Engineer: A tryptophan lies on a helix of this bacterial type 11 methyltransferase, with another nearby. What holds our minibinder against them?

Target: MNAEHLALCSSAEWAETVRRWIIPWVLDGVDLGDDVLEVGPGPGLTTDVLRTLTGRLTAVEVDRDLADALAGRLAGSNVEVVSADATATGLPAGRFSAAVCLTMLHHVPTAERQDALFAEVRRVLRPGGLFVGEDSLDSPDFRTLHHDDVCVPIAPAELAGRLAAVGFADVEVEVNEFAVRFRARRSAGGEPRQD

Starting binder: NRREKRIKEKIKELKEEIELLQRFMNNYDPNSPAVRYILKIMLSMVMMGLRELMKEPKDDDEGSEELKEIQEELAELEKKLEKSKKKKK

Folding the sequences together gives this model.
Amino acid sequence: MNAEHLALCSSAEWAETVRRWIIPWVLDGVDLGDDVLEVGPGPGLTTDVLRTLTGRLTAVEVDRDLADALAGRLAGSNVEVVSADATATGLPAGRFSAAVCLTMLHHVPTAERQDALFAEVRRVLRPGGLFVGEDSLDSPDFRTLHHDDVCVPIAPAELAGRLAAVGFADVEVEVNEFAVRFRARRSAGGEPRQD
Amino acid sequence: NRREKRIKEKIKELKEEIELLQRFMNNYDPNSPAVRYILKIMLSMVMMGLRELMKEPKDDDEGSEELKEIQEELAELEKKLEKSKKKKK
């Protein structure tokens, strides 16, 4: 992420849009519980909202400079920042009541790596734990912005099957004109599926 | 009534988001692809809120008039964003 993009994603105007519109749409009617994982907070505008919705928040960020900046800014708060790859976090299995993944999946280099991220989220969630997220829809304008950068958009029609394949249940997918929202529960662990 | 009060509060929220859009356009170069991407997202959220609100029954002319003003303002912002499509080399 270049310095201009980072400054834009850190702006006060964008922070208000995240607080007033994006997160309320994604989390409408959702209870995150007491111990929440955030995947890919970037500059932490989403983190600033999510930390007010739970007693404990862990944020996993692969970019060490972003992770260090966020940890410094939130020192002494209910937020722990972990510099790690979201596909292999090193966090304990079965820990979190919910996981939140906002506006970052298209930055993951391949669909296979996106599925690995889903699997790692499932591993660290409690049985019955909630996975909720959002990402921008594919469009010419969206693609134009990501020239010379990783851009692997989520196909909403495929998303429920992808989440079910890694062991999520009760999958809900909703689209609007510009974004996809999803919600899913970690299925009861170890139960075999029968066809 | 409580429905009318709720509708007016939502109209206020839409107007506030339009003001945020305008501040963002004033503070950042609208010809930047990164700025345009973020503006498109912000605009899409306001447009979605407006469409949902327009589906609600309105009991008075004041609410309908305010929604028309929001529609006109969004159309102006859309025009400004389209005029700034050119990439700066």
């Amino acid at each position: 992420m270049n310095a201009e993009h980072l400054a834009l994603c850190s702006s006060a105007e964008w922070a208000e849009t995240v607080r007033r519109w994006i997160i309320p749409w994604v989390l409408d009617g959702v209870d995150l519980g007491d111990d929440v994982l955030e995947v890919g907070p970037g500059p932490g505008l989403t983190t600033d909202v999510l930390r007010t919705l739970t007693g404990r928040l862990t944020a996993v960020e692969v970019d060490r400079d972003l992770a260090d900046a966020l940890a410094g800014r939130l020192a002494g708060s209910n937020v722990e920042v972990v510099s790690a790859d979201a596909t292999a976090t090193g966090l304990p299995a079965g820990r979190f009541s919910a996981a939140v993944c906002l506006t970052m999946l298209h930055h993951v280099p391949t669909a296979e790596r996106q599925d690995a991220l889903f699997a790692e989220v499932r591993r660290v969630l409690r049985p019955g734990g909630l996975f909720v997220g959002e990402d921008s829809l594919d469009s010419p304008d969206f693609r134009t912005l990501h020239h010379d950068d990783v851009c692997v958009p989520i196909a909403p029609a495929e998303l429920a099957g992808r989440l079910a394949a890694v062991g999520f249940a009760d999958v809900e997918v909703e689209v609007n004109e510009f974004a996809v929202r999803f919600r899913a529960r970690r299925s009861a662990g170890g139960e075999p599926r029968q066809d | 009534n409580r429905r009318e009060k709720r509708i007016k509060e939502k109209i206020k929220e839409l107007k506030e988001e339009i003001e945020l859009l305008q501040r963002f356009m004033n503070n950042y170069d609208p010809n930047s692809p990164a700025v345009r991407y973020i503006l498109k997202i912000m605009l899409s959220m306001v447009m979605m809120g407006l469409r949902e609100l327009m589906k609600e029954p309105k009991d008075d002319d004041e609410g309908s008039e305010e929604l028309k003003e929001i529609q006109e303002e969004l159309a102006e912002l859309e025009k400004k964003l389209e005029k700034s499509k050119k990439k700066k080399k």

Analyst: The binder's first helix meets target W21 and R20, and its second runs past target W14 toward F178. Every structure and binding verdict here comes from computation, not measurement.

Engineer: What about S32E + R51Y? Binder loop residue S32 hydrogen-bonds to target E4, and R51 forms a salt bridge with target E177.

Analyst: The predicted effect is neutral, so the starting design stays. E32 puts like charge beside target E4, and Y51 finds no steady partner. Neither original bond seems essential.

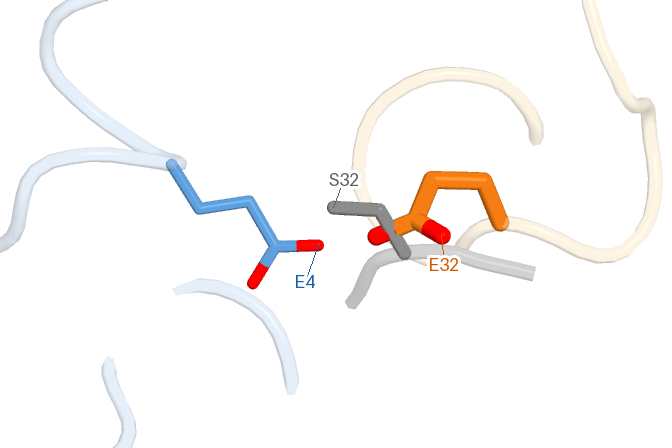
S32E beside target E4, with the old side chain gray, the new one orange and target residues blue. Each close-up shows one of several predicted models, with close polar atoms joined by dashes; the description keeps to bonds found in a majority of the models.

Engineer: And L20T + I38F? L20 in the first helix rests on target E16, and I38 in the second on target L8 and W14.

Analyst: This design is far more likely to bind, by the model, and becomes the running best. T20 touches target E13 and E16, while F38 adds target H5, C9 and L145 to the old contacts. The ring probably fills a hydrophobic pocket better, though the swaps share the credit.

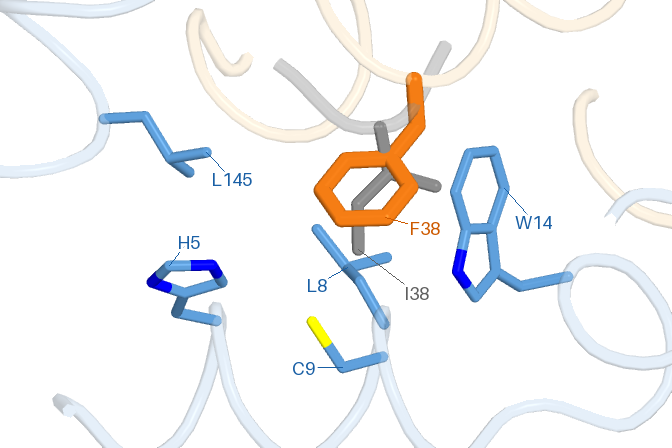
I38F among target H5, L8, C9, W14 and L145.

Engineer: What of E13D + S44K? Binder E13 grazes target R20, while S44 hydrogen-bonds to target E177 and touches F178.

Analyst: They are expected to help, and both carry forward. D13 settles against target R20, K44 only brushes target E177 and F178, and binder M45 gains target I22 and F178. Each new charge sits near an opposite one, which may contribute.

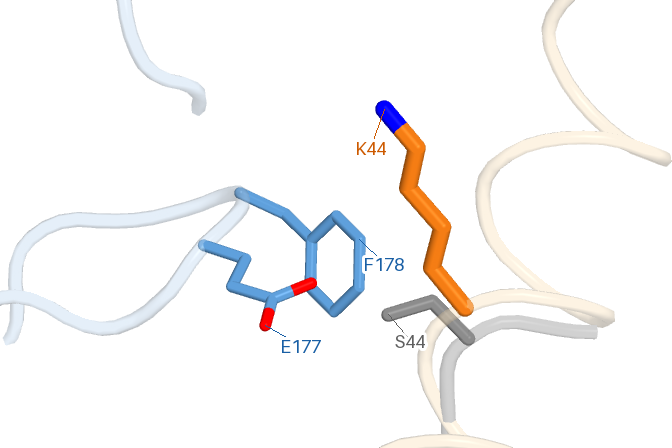
S44K near target E177 and F178.

Engineer: Next is E16I + Y37R. Binder E16 pairs with target R20, and Y37 lies on target D141, F142 and L145.

Analyst: The predicted effect is strongly negative. I16 touches target R20 without a salt bridge, and R37 keeps only target F142. Binder E17 also loses its bridge to that arginine, though D13 gains one. Lost aromatic packing is a plausible cost, but it isn't isolated.

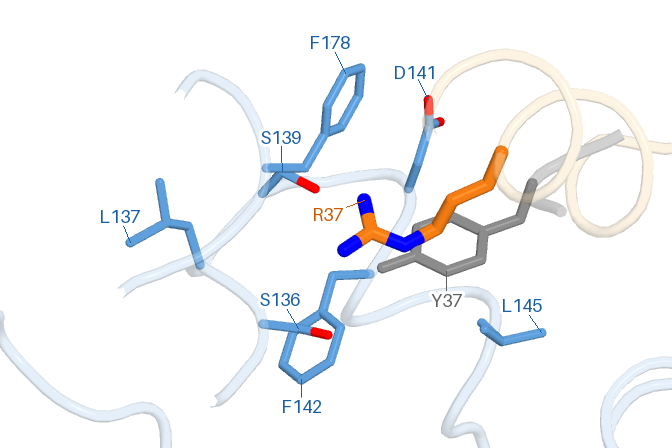
Y37R with target residues including D141, F142 and L145.

Engineer: How about E17H + F38W? Binder E17 hydrogen-bonds to target T17 and W21 and pairs with R20. F38 sits against target L8, C9 and W14.

Analyst: These are expected to hurt badly. H17 retains only packing on target W21, while W38 keeps the pocket contacts and reaches target L145. The vanished polar bonds may explain it, or the larger ring may fit awkwardly.

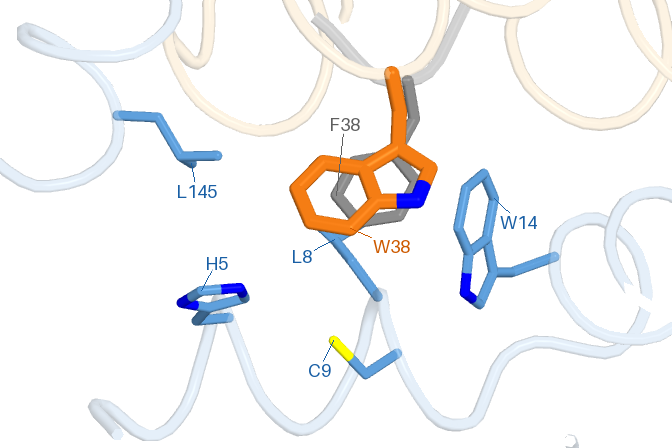
F38W amid target H5, L8, C9, W14 and L145.

Engineer: Take F38H + M42L. F38 occupies that pocket, and M42, a turn along, touches target E13 and W14.

Analyst: By the model, this design is far less likely to bind. Its placement is too uncertain to read contacts from. Polar histidine may suit the pocket poorly, but branched leucine could also be responsible.

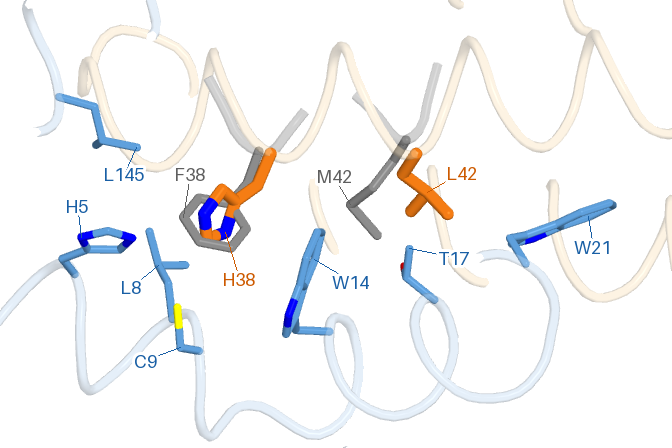
F38H and M42L with target residues including L8, C9 and W14.

Engineer: And E16Y + M48R? Binder E16 bridges to target R20, and M48 lies along target N176, E177 and F178.

Analyst: The predicted effect is negative. Y16 rests on target E16 and R20, and R48 trades broad packing for a salt bridge with target E177. Binder E17 and T20 also lose hydrogen bonds, so the new bridge probably cannot cover the losses.

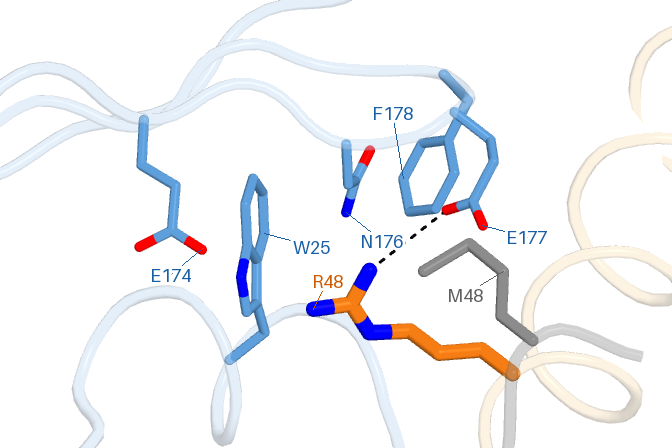
M48R near target residues including N176, E177 and F178.

Engineer: What about F38L + K40R + M48Y? F38 touches target L8, C9 and W14, K40 pairs with target D141, and M48 covers target N176 through F178.

Analyst: Together they are expected to hurt. R40 preserves the bridge, but L38 loses target C9 and Y48 loses target E177. Leucine may underfill the pocket, though no single swap can be blamed.

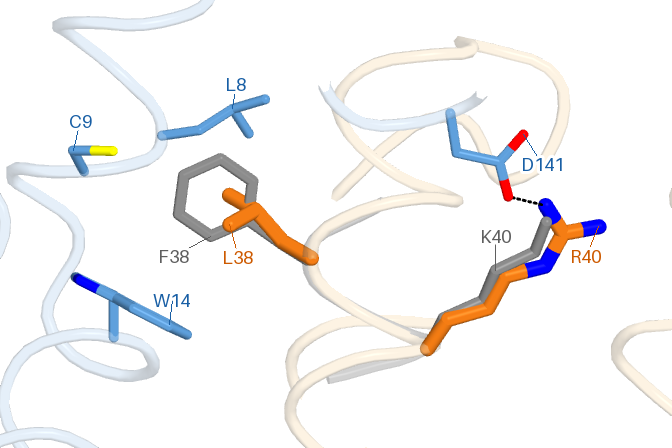
F38L and K40R with target L8, C9, W14 and D141.

Engineer: Consider E16D + P33S + A34T. Binder E16 pairs with target R20. In the second helix, P33 has no steady partner and A34 skims target E4, L8 and L145.

Analyst: Predicted binding is about unchanged, so the running best stays. D16 only brushes target R20, S33 grazes target T144, and T34 sits more firmly on alanine's old neighbors. The bridge may be dispensable, or that packing may offset its loss.

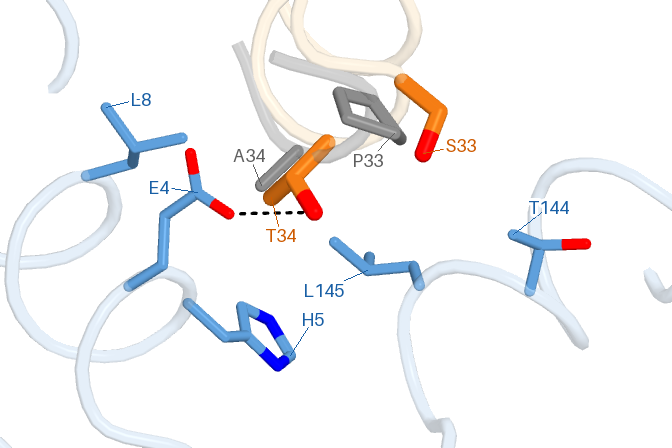
A34T and P33S with target E4, H5, L8, T144 and L145.

Engineer: And K10F + M45I + D61P? K10 in the first helix and D61 in the third make no steady target contact. M45 touches target T17, W21, I22 and F178.

Analyst: The predicted effect is positive, making this the running best. F10 and binder D13 now lie against target W21, I45 keeps target W21 and F178, and P61 stays off the interface. Covering more of the tryptophan is a likely reason, although the swaps came together.

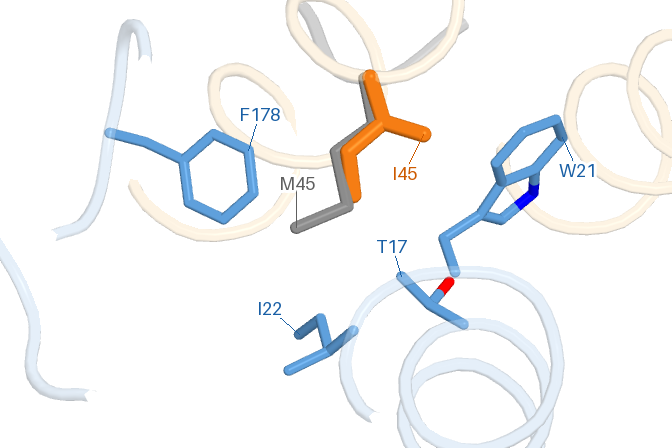
M45I with target T17, W21, I22 and F178.

Engineer: What of K12Q + S32T? Binder K12 has no lasting contact, and S32 hydrogen-bonds to target E4.

Analyst: They are expected to make little difference and aren't kept. Q12 remains free, and T32 just grazes target E4, again suggesting that this hydrogen bond matters little.

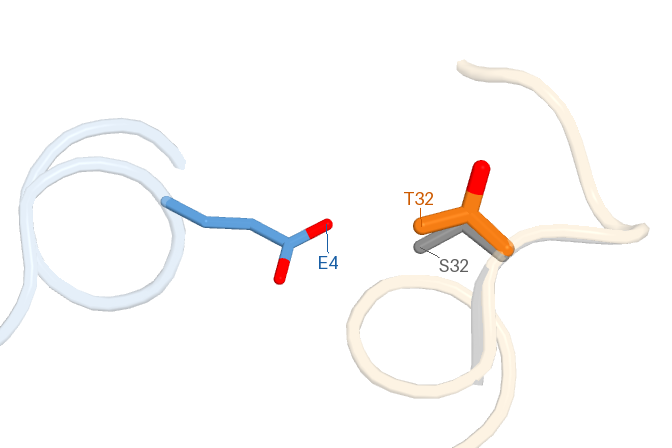
S32T beside target E4.

Engineer: Then K40E + M42E? K40 pairs with target D141, and M42 rests on target E13 and W14.

Analyst: This design is less likely to bind, by the model. E40 faces like charge at target D141, and E42 leaves the tryptophan to hydrogen-bond with target T17. Repulsion and lost hydrophobic contact could both contribute.

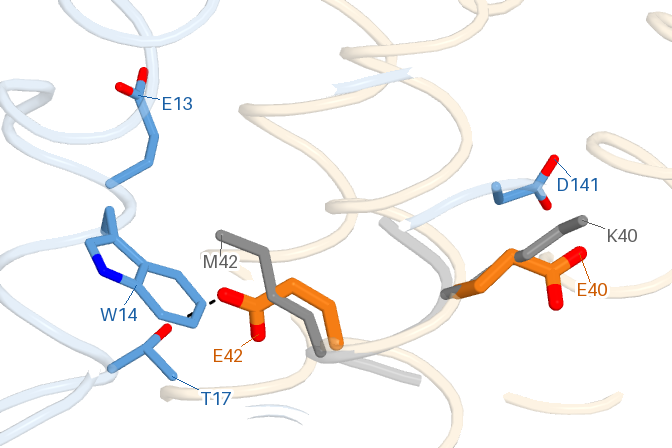
M42E and K40E with target E13, W14, T17 and D141.

Engineer: How about Y28N + L50I + K55E? Y28 in the loop touches target L8 and S11. L50 and K55, in the second helix, have no steady partners.

Analyst: The predicted effect is roughly neutral, and the running best stands. N28 hardly reaches target L8, while I50 and E55 stay clear. Binder K44 gains a hydrogen bond to the backbone of target E177, which might offset the lost ring.

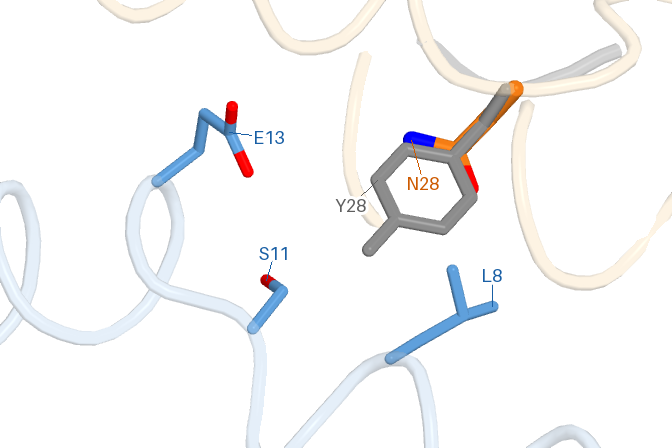
Y28N near target L8, S11 and E13.

Engineer: And L14I + I45V? Both binder residues touch target W21, and I45 also meets target F178.

Analyst: By the model, binding is about as likely as before, so neither carries forward. I14 and V45 keep the same partners, suggesting some latitude among aliphatic side chains here.

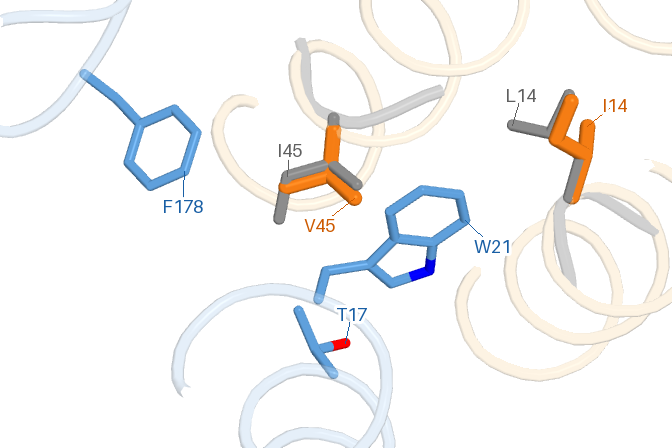
I45V and L14I with target T17, W21 and F178.

Engineer: What about L14Y + F38R? L14 leans on target W21, and F38 nestles among target H5, L8, C9, W14 and L145.

Analyst: They are expected to hurt severely. Y14 scarcely touches target W21. R38 hydrogen-bonds to target H5 and keeps W14 but gives up the rest. Charge probably suits this pocket poorly, though tyrosine may share the blame.

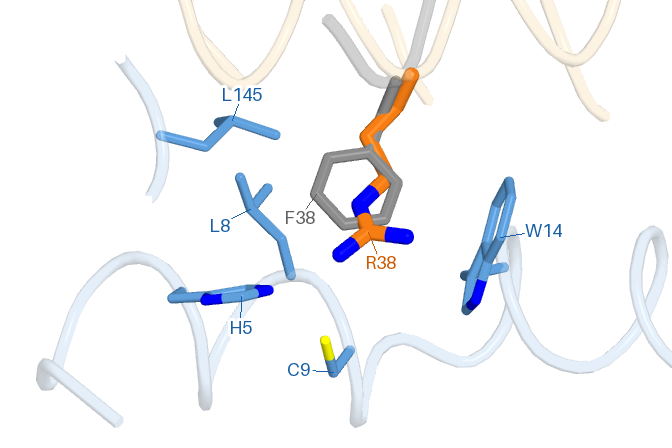
F38R among target H5, L8, C9, W14 and L145.

Engineer: Which design comes out best overall?

Analyst: The one carrying K10F + E13D + L20T + I38F + S44K + M45I + D61P. Its modelled interface is confident, and it is predicted to be far more likely to bind than the start.

Final binder: NRREKRIKEFIKDLKEEIETLQRFMNNYDPNSPAVRYFLKIMLKIVMMGLRELMKEPKDDPEGSEELKEIQEELAELEKKLEKSKKKKK

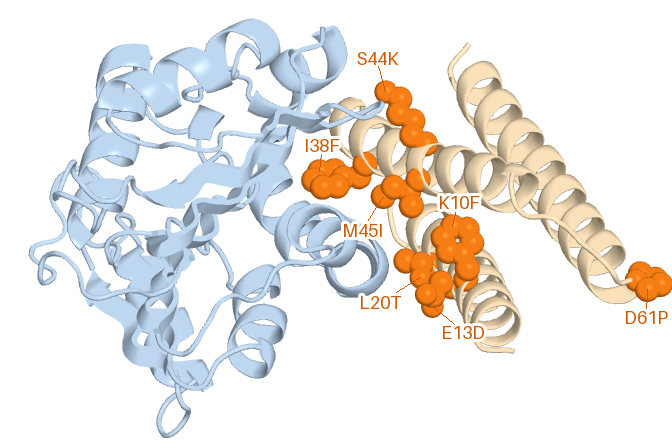
The final complex, with the target pale blue, the binder pale orange and changed side chains as orange spheres.

Engineer: So what does this target want?

Analyst: The predictions favor phenylalanine at binder position 38, in the pocket by target L8 and W14, flanked by aromatic Y37 and methionine at 42. Around target W21 and F178, they favor binder F10, aliphatic side chains at 14 and 45, and methionine at 48. Binder E17 supplies polar bonds to target T17, R20 and W21, with acidic 13 and 16 nearby, while binder K40 complements target D141. Binder positions 28, 32 and 51 look tolerant.

The predictions argue against replacing F38, removing E17's bonds, putting charge on the packing positions 37, 42 and 48, or facing target D141 with an acid. Each of those swaps came with others, so the individual preferences remain inferences.